# Recognition of a charged helical surface by an antibody Fv

A protein surface crowded with glutamate, lysine and arginine poses a difficult problem: a binder must pair with charges that water already solvates well, while covering the few nonpolar groups between them. Such a site, largely helical, lay on a DUF4760 domain-containing protein from an unclassified Leptolyngbyaceae. All structures and binding outcomes described here came from computation, not measurement.

Target sequence: MKSEVTDILNFFEEMALAINSKLVDENTLRGFFRGIVLTHVEKFYPWIKRRREIANSEKVFQSITELYERWQNGDGKQI

Starting Fv: VH: EVQLQQSGAELVKAGASVKLSCPASGLNSTLDYMHWVKQRPEQGLEWIGRIDLDEGLTKFDPKFQGKATITADTSSNTAYLQLSSLTSEDTAVYYCARQFITTIDYWGQGTTLTVSS VL: DIQMTQSSSSFSVSLGDRVTITCKATEDIRNRLAWYQQKPGSAPRLLISGASNLRTGVPSRFSGSGSGKDYTLSITSLQTEDVATYYCQQRYESPPTFGGGTKLEIK

Modelled complex:
Amino acid sequence: MKSEVTDILNFFEEMALAINSKLVDENTLRGFFRGIVLTHVEKFYPWIKRRREIANSEKVFQSITELYERWQNGDGKQI
Amino acid sequence: EVQLQQSGAELVKAGASVKLSCPASGLNSTLDYMHWVKQRPEQGLEWIGRIDLDEGLTKFDPKFQGKATITADTSSNTAYLQLSSLTSEDTAVYYCARQFITTIDYWGQGTTLTVSS
Amino acid sequence: DIQMTQSSSSFSVSLGDRVTITCKATEDIRNRLAWYQQKPGSAPRLLISGASNLRTGVPSRFSGSGSGKDYTLSITSLQTEDVATYYCQQRYESPPTFGGGTKLEIK
Repeated sequence: MKSEVTDILNFFEEMALAINSKLVDENTLRGFFRGIVLTHVEKFYPWIKRRREIANSEKVFQSITELYERWQNGDGKQI
Repeated sequence: EVQLQQSGAELVKAGASVKLSCPASGLNSTLDYMHWVKQRPEQGLEWIGRIDLDEGLTKFDPKFQGKATITADTSSNTAYLQLSSLTSEDTAVYYCARQFITTIDYWGQGTTLTVSS
Repeated sequence: DIQMTQSSSSFSVSLGDRVTITCKATEDIRNRLAWYQQKPGSAPRLLISGASNLRTGVPSRFSGSGSGKDYTLSITSLQTEDVATYYCQQRYESPPTFGGGTKLEIK
């Protein structure tokens, strides 16, 4: 099944929600996770698109894609 | 390098249909949507709809339901916009634009459609 | 649908000016806003995504800011090549609507 992909994406979504809600220090986490986030969102984006179509909602996995967009710029100097 | 080379200008009689094309190169179609945007003379930009270049699924602004049809040929990374029952209100420049993940980052040069009465 | 309003349709500006263009949404769009530049006869060009993320290759005199419903595009030290029409677009929900545009004109 694809439950492993869903579990990974749910973990990233919860992390992104915490970052976007200012519950954790974004600059520190960007230093550790930027490459991992960019890579995994790009790798699994076809799967994210399908989940959005099934749910008829652009908001599915919204937090991780918001974070992706923000972290795609710069080398860790942006915020 | 991404390139969107839109088809040439069209002059079409009212009541007819037209099909505009947007062949693309340099894409990763599994990550992309193609958008269509209308701009009437001296007017702003209007979003028509988009197509998932991998799955072929579409979404439209309700204003264009029944007017616009969007299709794609995934083997050639070409998107198409078909407009039906043309009127003078359809006279505009039509842009295709590539979305990569979250961002619309490349635009075609636009195709001018003129609808004669 | 979320409506996007750019309250000024045009500005008369001078070279070297600081210019601020505003865009207001009818709902919170959570910084999911893009800014585009369009010169006459040309396609739009992406300047800023995610309200404040400057696209590679765009001059640093451009910046974006704002949150919630209210967003701005700023140009410091206006150059001749910056004379254009500027559009915002919300990308928070479908249909991803555009603002009406703000045209910069030289005095």

Residues are numbered sequentially along each chain, not by an antibody convention. Each mutant was made from, and compared with, the best design so far, called the baseline.

## 1. Heavy-chain Thr30Tyr and light-chain Tyr92Glu

Heavy-chain Thr30, in CDR-H1, hydrogen-bonded through its backbone to target Lys49, and light-chain Tyr92, in CDR-L3, rested against target Lys59. Predicted binding was essentially unchanged, and the baseline stood. Tyr30 kept the backbone bond and reached target Pro46, whereas Glu92 only grazed target Lys59 and Gln62. Packing gained at one end may have offset packing lost at the other.

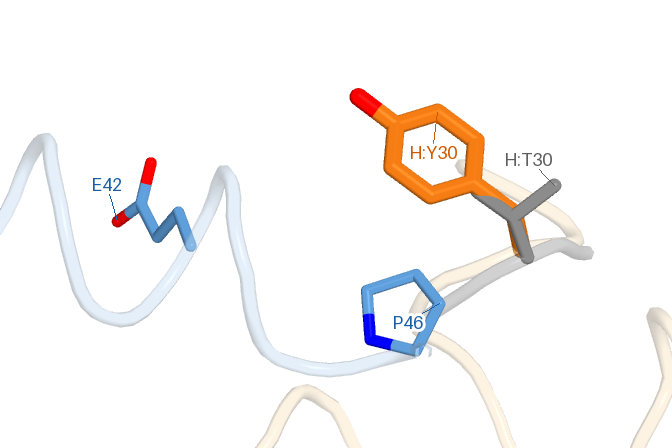
Heavy-chain Thr30Tyr beside target Glu42 and Pro46, with the old side chain gray, the new one orange and target residues blue. Dashes in these pictures mark polar contacts in a single prediction; a bond that most other predictions lack is treated as absent in the text.

## 2. Heavy-chain Lys59Asn and Ile101Trp

Heavy-chain Lys59, in CDR-H2, formed a salt bridge with target Glu58. Ile101, in CDR-H3, lay against target Glu42, Tyr45 and Tyr68, its backbone bonded to Tyr45. The mutant was a far poorer predicted binder and was discarded. No reliable complex could be modelled. The bulky indole may not have fitted between the tyrosines, but the missing lysine could also have been responsible.

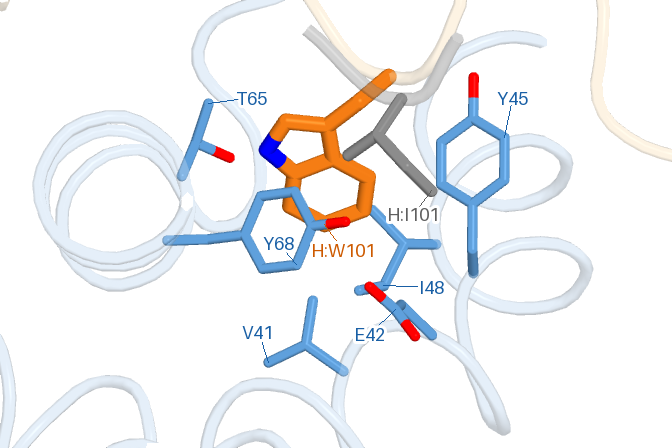
Heavy-chain Ile101Trp among target Val41, Glu42, Tyr45, Ile48, Thr65 and Tyr68.

## 3. Heavy-chain Thr103Pro and light-chain Gly50Ala

Heavy-chain Thr103, in CDR-H3, brushed target Glu69, to which light-chain Gly50, in CDR-L2, made a backbone hydrogen bond. The mutations were expected neither to help nor to hurt, and were dropped. Both new residues met Glu69 only lightly, while heavy-chain Ile101 gained contact with target Val41. The lost bond was apparently dispensable or compensated.

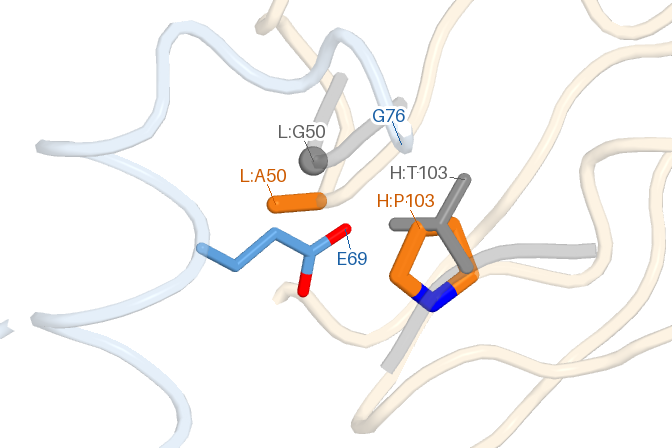
Light-chain Gly50Ala and heavy-chain Thr103Pro near target Glu69 and Gly76.

## 4. Heavy-chain Thr30Ser and Phe100His

Heavy-chain Thr30 supplied the backbone bond to target Lys49, and Phe100, in CDR-H3, skimmed target Glu42, Tyr68 and Gln72. This mutant was a better predicted binder and became the baseline. Ser30 preserved the bond, and His100 had no persistent contact with the target. The contacts did not explain the gain.

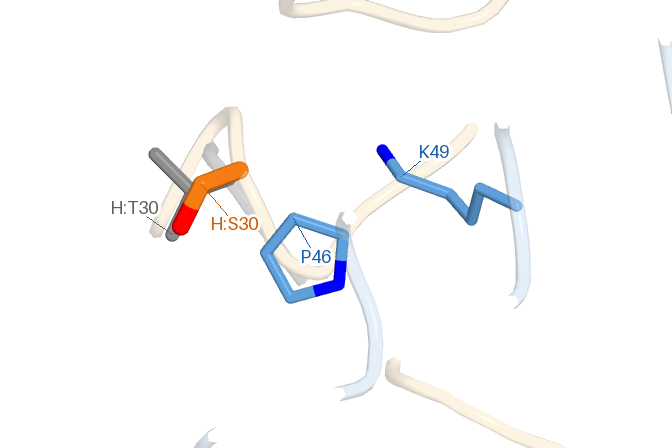
Heavy-chain Thr30Ser beside target Pro46 and Lys49.

## 5. Heavy-chain Leu57Ile and Thr102Val

Heavy-chain Leu57, in CDR-H2, leaned on target Glu53, and Thr102, in CDR-H3, on target Thr65. Together the mutations were expected to enhance affinity, and both were carried forward.

Ile57 stayed against Glu53, while Val102, with a methyl in place of a hydroxyl, covered both Thr65 and target Glu69. Heavy-chain Tyr33 and Thr103 gained packing on target Tyr45 and Glu69 respectively, and the backbone of light-chain Leu54 bonded to target Asn73. Some contacts disappeared, including that of heavy-chain Ile101 with target Glu42. A general resettling of the loops may have mattered more than either side chain.

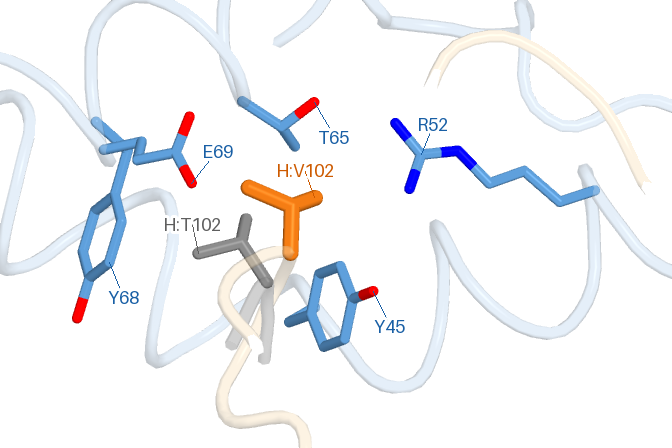
Heavy-chain Thr102Val among target Tyr45, Arg52, Thr65, Tyr68 and Glu69.

## 6. Heavy-chain Val102Thr and light-chain Arg55Glu

Heavy-chain Val102 covered target Thr65 and Glu69, and light-chain Arg55, in CDR-L2, just reached target Asn73. Predicted binding held level, so the baseline was retained. The restored threonine settled against target Tyr68 and Glu69, and Glu55 made no lasting contact. Either small, branched residue thus seemed acceptable at position 102, a caution against crediting valine alone for the preceding gain.

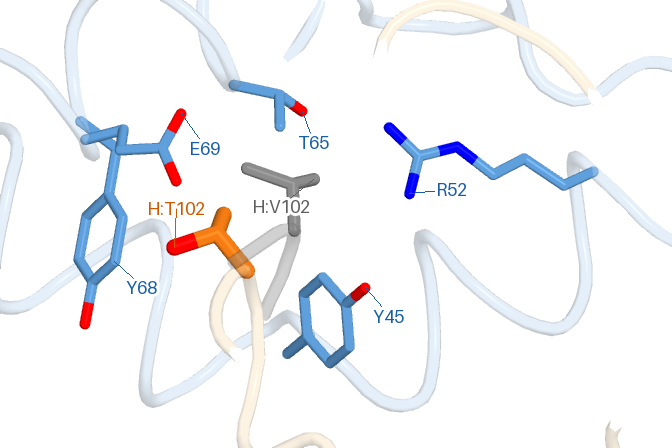
Heavy-chain Val102Thr among target Tyr45, Arg52, Thr65, Tyr68 and Glu69.

## 7. Heavy-chain Leu31Asn and light-chain Leu54Glu

Heavy-chain Leu31, in CDR-H1, lay on target Glu42 and Tyr45, and light-chain Leu54, in CDR-L2, made its backbone bond to target Asn73. No real change in affinity was expected, and neither mutation was kept. Asn31 hydrogen-bonded to the backbone of Glu42, Glu54 barely reached Asn73, and light-chain Arg30 gained a salt bridge with target Glu66. New polar contacts plausibly balanced the lost ones.

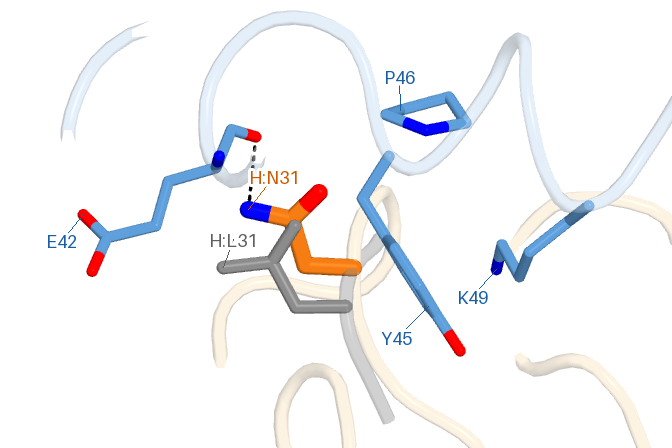
Heavy-chain Leu31Asn near target Glu42, Tyr45, Pro46 and Lys49.

## 8. Heavy-chain Tyr33Gln and light-chain Arg32Lys

Heavy-chain Tyr33, in CDR-H1, packed against target Tyr45 and Lys49. Light-chain Arg32, in CDR-L1, lay along target Glu66 and paired with Glu69. The mutant was an equivalent predicted binder, leaving the baseline in place. Gln33 only grazed Lys49, but heavy-chain Asp54 formed a salt bridge with that lysine, and Lys32 formed one with Glu66. Rearranged ion pairs may have made up for the missing ring.

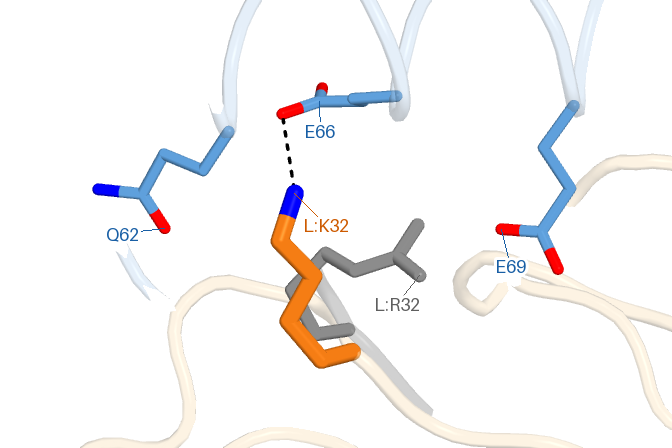
Light-chain Arg32Lys near target Gln62, Glu66 and Glu69.

## 9. Light-chain Arg30Tyr and Ser52Gln

Light-chain Arg30, in CDR-L1, had marginal contact with target Glu66, and Ser52, in CDR-L2, had no regular partner on the target. Predicted binding was neither stronger nor weaker, and the mutant was set aside. Tyr30 brushed Glu66 and Gln52 brushed target Arg70. Both positions were probably too peripheral for these changes to matter.

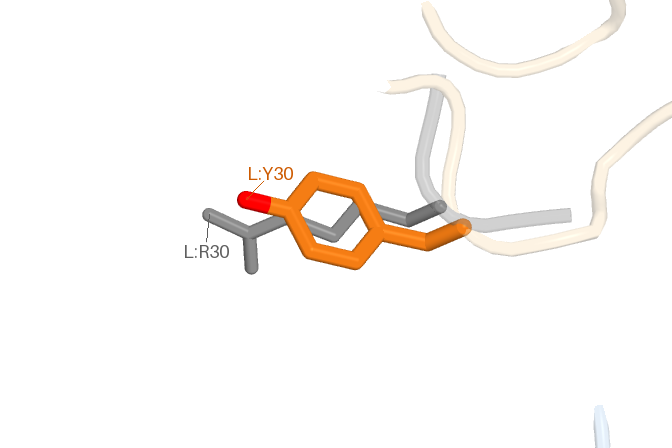
Light-chain Arg30Tyr, with no target residue near enough to be drawn.

## 10. Heavy-chain Gln99Arg and light-chain Arg30Ser

Heavy-chain Gln99, in CDR-H3, scarcely reached target Tyr45, and light-chain Arg30 remained at the fringe of target Glu66. With both mutations, predicted binding was stronger, and this mutant became the baseline.

Arg99 hydrogen-bonded to Tyr45 and formed a salt bridge with target Glu58, despite approaching the like charge of target Arg52. Heavy-chain Arg50 lost its own bridge to Glu58. Heavy-chain Tyr33 gained a hydrogen bond to Tyr45, and His100 now packed against target Tyr68. Light-chain Ser30 made no steady contact. The long reach of the new guanidinium group offered the likeliest explanation, although it was not tested alone.

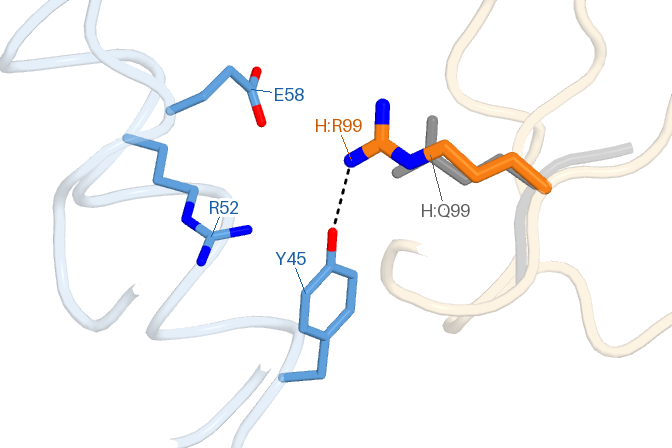
Heavy-chain Gln99Arg among target Tyr45, Arg52 and Glu58.

## 11. Heavy-chain Leu31Ile and light-chain Tyr92Gln

Heavy-chain Leu31 rested on target Glu42 and Tyr45, and light-chain Tyr92 on target Lys59. These mutations were expected to reduce affinity and were rejected. Ile31 kept both contacts and added target Pro46, but Gln92 lost hold of the target. Heavy-chain Val102 and Thr103 also lost packing, and light-chain Leu54 its backbone bond. Since a mutant carrying Glu92 had been tolerated, this wider loosening may have mattered more than loss of the ring itself.

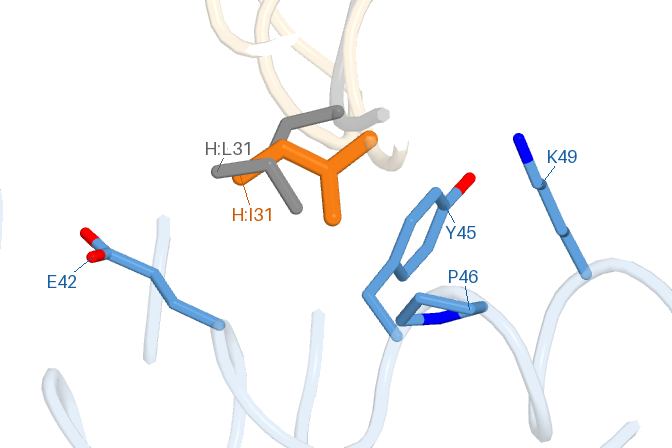
Heavy-chain Leu31Ile near target Glu42, Tyr45, Pro46 and Lys49.

## 12. Heavy-chain Asp52Glu and Ile101Glu

Heavy-chain Asp52, in CDR-H2, sat against target Lys49 in a salt bridge. Ile101 nestled among target Tyr45, Thr65 and Tyr68, its backbone still bonded to Tyr45. Predicted binding was much weaker, and the baseline stood. The mutant had no dependable modelled placement. Burying a carboxylate among tyrosines, near target Glu69, would probably be costly, though lengthening residue 52 could also have disturbed its ion pair.

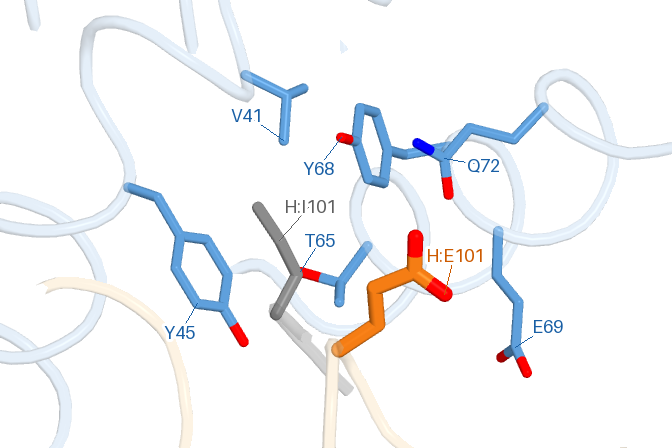
Heavy-chain Ile101Glu among target Val41, Tyr45, Thr65, Tyr68, Glu69 and Gln72.

## 13. Heavy-chain Ser30Trp and light-chain Ser49Thr

Heavy-chain Ser30 held the backbone bond to target Lys49, and light-chain Ser49, a framework residue, abutted target Glu69. The mutant was a comparable predicted binder and was not adopted. Both contacts survived, although light-chain Arg55 lost a hydrogen bond to the Glu69 backbone. Heavy-chain position 30 had now accepted small and aromatic residues alike, presumably because its bond came from the main chain.

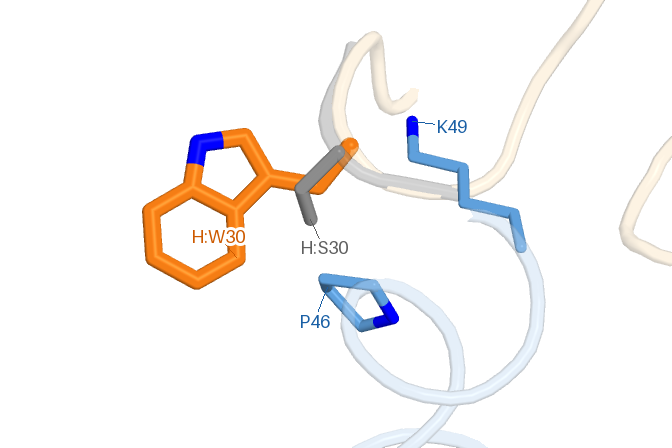
Heavy-chain Ser30Trp beside target Pro46 and Lys49.

## 14. Heavy-chain Ile57Phe and light-chain Gly50Lys

In this baseline, heavy-chain Ile57 only skimmed target Glu53, as light-chain Gly50 did target Glu69. The pair of mutations was expected to hurt and was not kept. Phe57 packed against Glu53, and Lys50 formed a salt bridge with target Glu66. However, light-chain Arg32 and Ser49 lost their packing on Glu66 and Glu69 respectively, and heavy-chain Tyr33 lost its bond to target Tyr45. The larger side chains seemed to win their contacts at the expense of established ones.

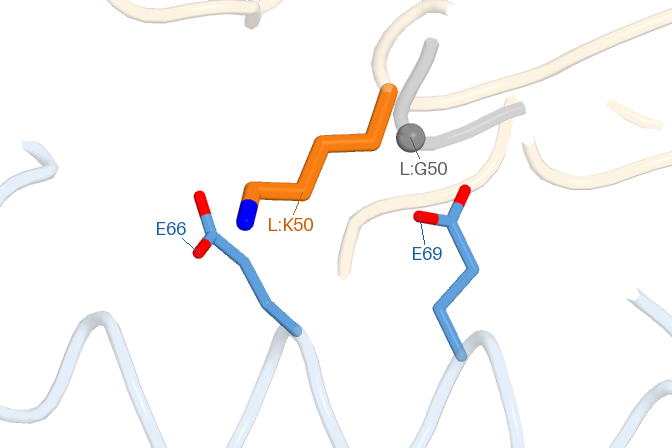
Light-chain Gly50Lys near target Glu66 and Glu69.

## 15. Heavy-chain Lys59Asn and light-chain Ser49Tyr

Heavy-chain Lys59 now hydrogen-bonded to target Asn56, and light-chain Ser49 lay against target Glu69. The mutations were expected to reduce affinity sharply, so the baseline remained. Asn59 made no sustained contact. Tyr49 kept the Glu69 contact and bonded to target Asn73, but light-chain Arg55 lost its hold on both, and heavy-chain Tyr33 again lost its bond to target Tyr45. Both mutants containing Lys59Asn fared very poorly, implicating the lysine's loss, although each also introduced a bulky aromatic residue.

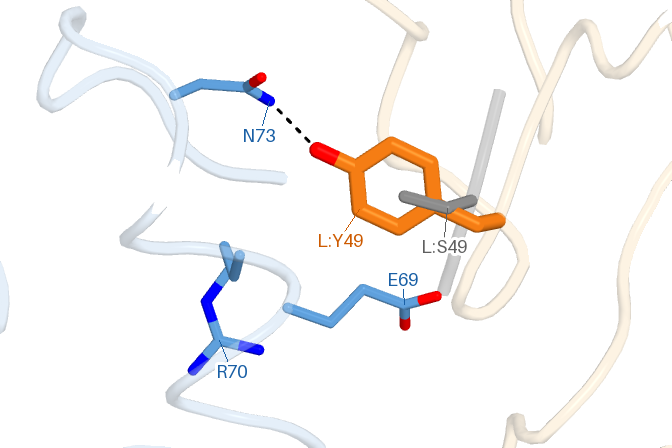
Light-chain Ser49Tyr near target Glu69, Arg70 and Asn73.

## What the site favored

The best design was mutant 10, a far better predicted binder than the starting Fv. It carried heavy-chain Thr30Ser, Leu57Ile, Gln99Arg, Phe100His and Thr102Val, with light-chain Arg30Ser.

Final Fv: VH: EVQLQQSGAELVKAGASVKLSCPASGLNSSLDYMHWVKQRPEQGLEWIGRIDLDEGITKFDPKFQGKATITADTSSNTAYLQLSSLTSEDTAVYYCARRHIVTIDYWGQGTTLTVSS VL: DIQMTQSSSSFSVSLGDRVTITCKATEDISNRLAWYQQKPGSAPRLLISGASNLRTGVPSRFSGSGSGKDYTLSITSLQTEDVATYYCQQRYESPPTFGGGTKLEIK

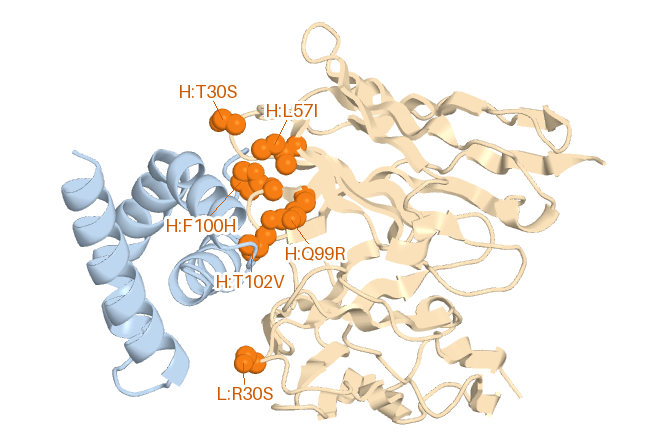
The final complex, with the target pale blue, the binder pale orange and side chains that differ from the start as orange spheres.

The predictions favored a compact CDR-H3 against target Tyr45, Thr65, Tyr68 and Glu69, with aliphatic isoleucine at heavy-chain position 101, a small branched residue at 102, and histidine at 100 beside Tyr68. Heavy-chain Arg99 and Tyr33 added hydrogen bonds to Tyr45.

Around this core, they favored matched charges. Heavy-chain Arg99, Arg50 and Asp52 paired with target Glu58, Glu53 and Lys49 respectively, and heavy-chain Lys59 bonded to target Asn56. Light-chain Arg32, Arg91 and Glu93 paired with target Glu66, Glu69 and Lys59, while CDR-L2 held target Asn73 and Gly74. Position 30 of either chain was permissive.

Because mutations came in pairs, the warnings remained inferences. The predictions argued against bulk or negative charge at heavy-chain 101, loss of heavy-chain Lys59, and large side chains at light-chain 49 and 50. They also disfavored mutants pairing heavy-chain Glu52, Phe57 or Ile31 with these or other changes. A new contact was no guarantee of stronger predicted binding, especially when existing ones were lost alongside it.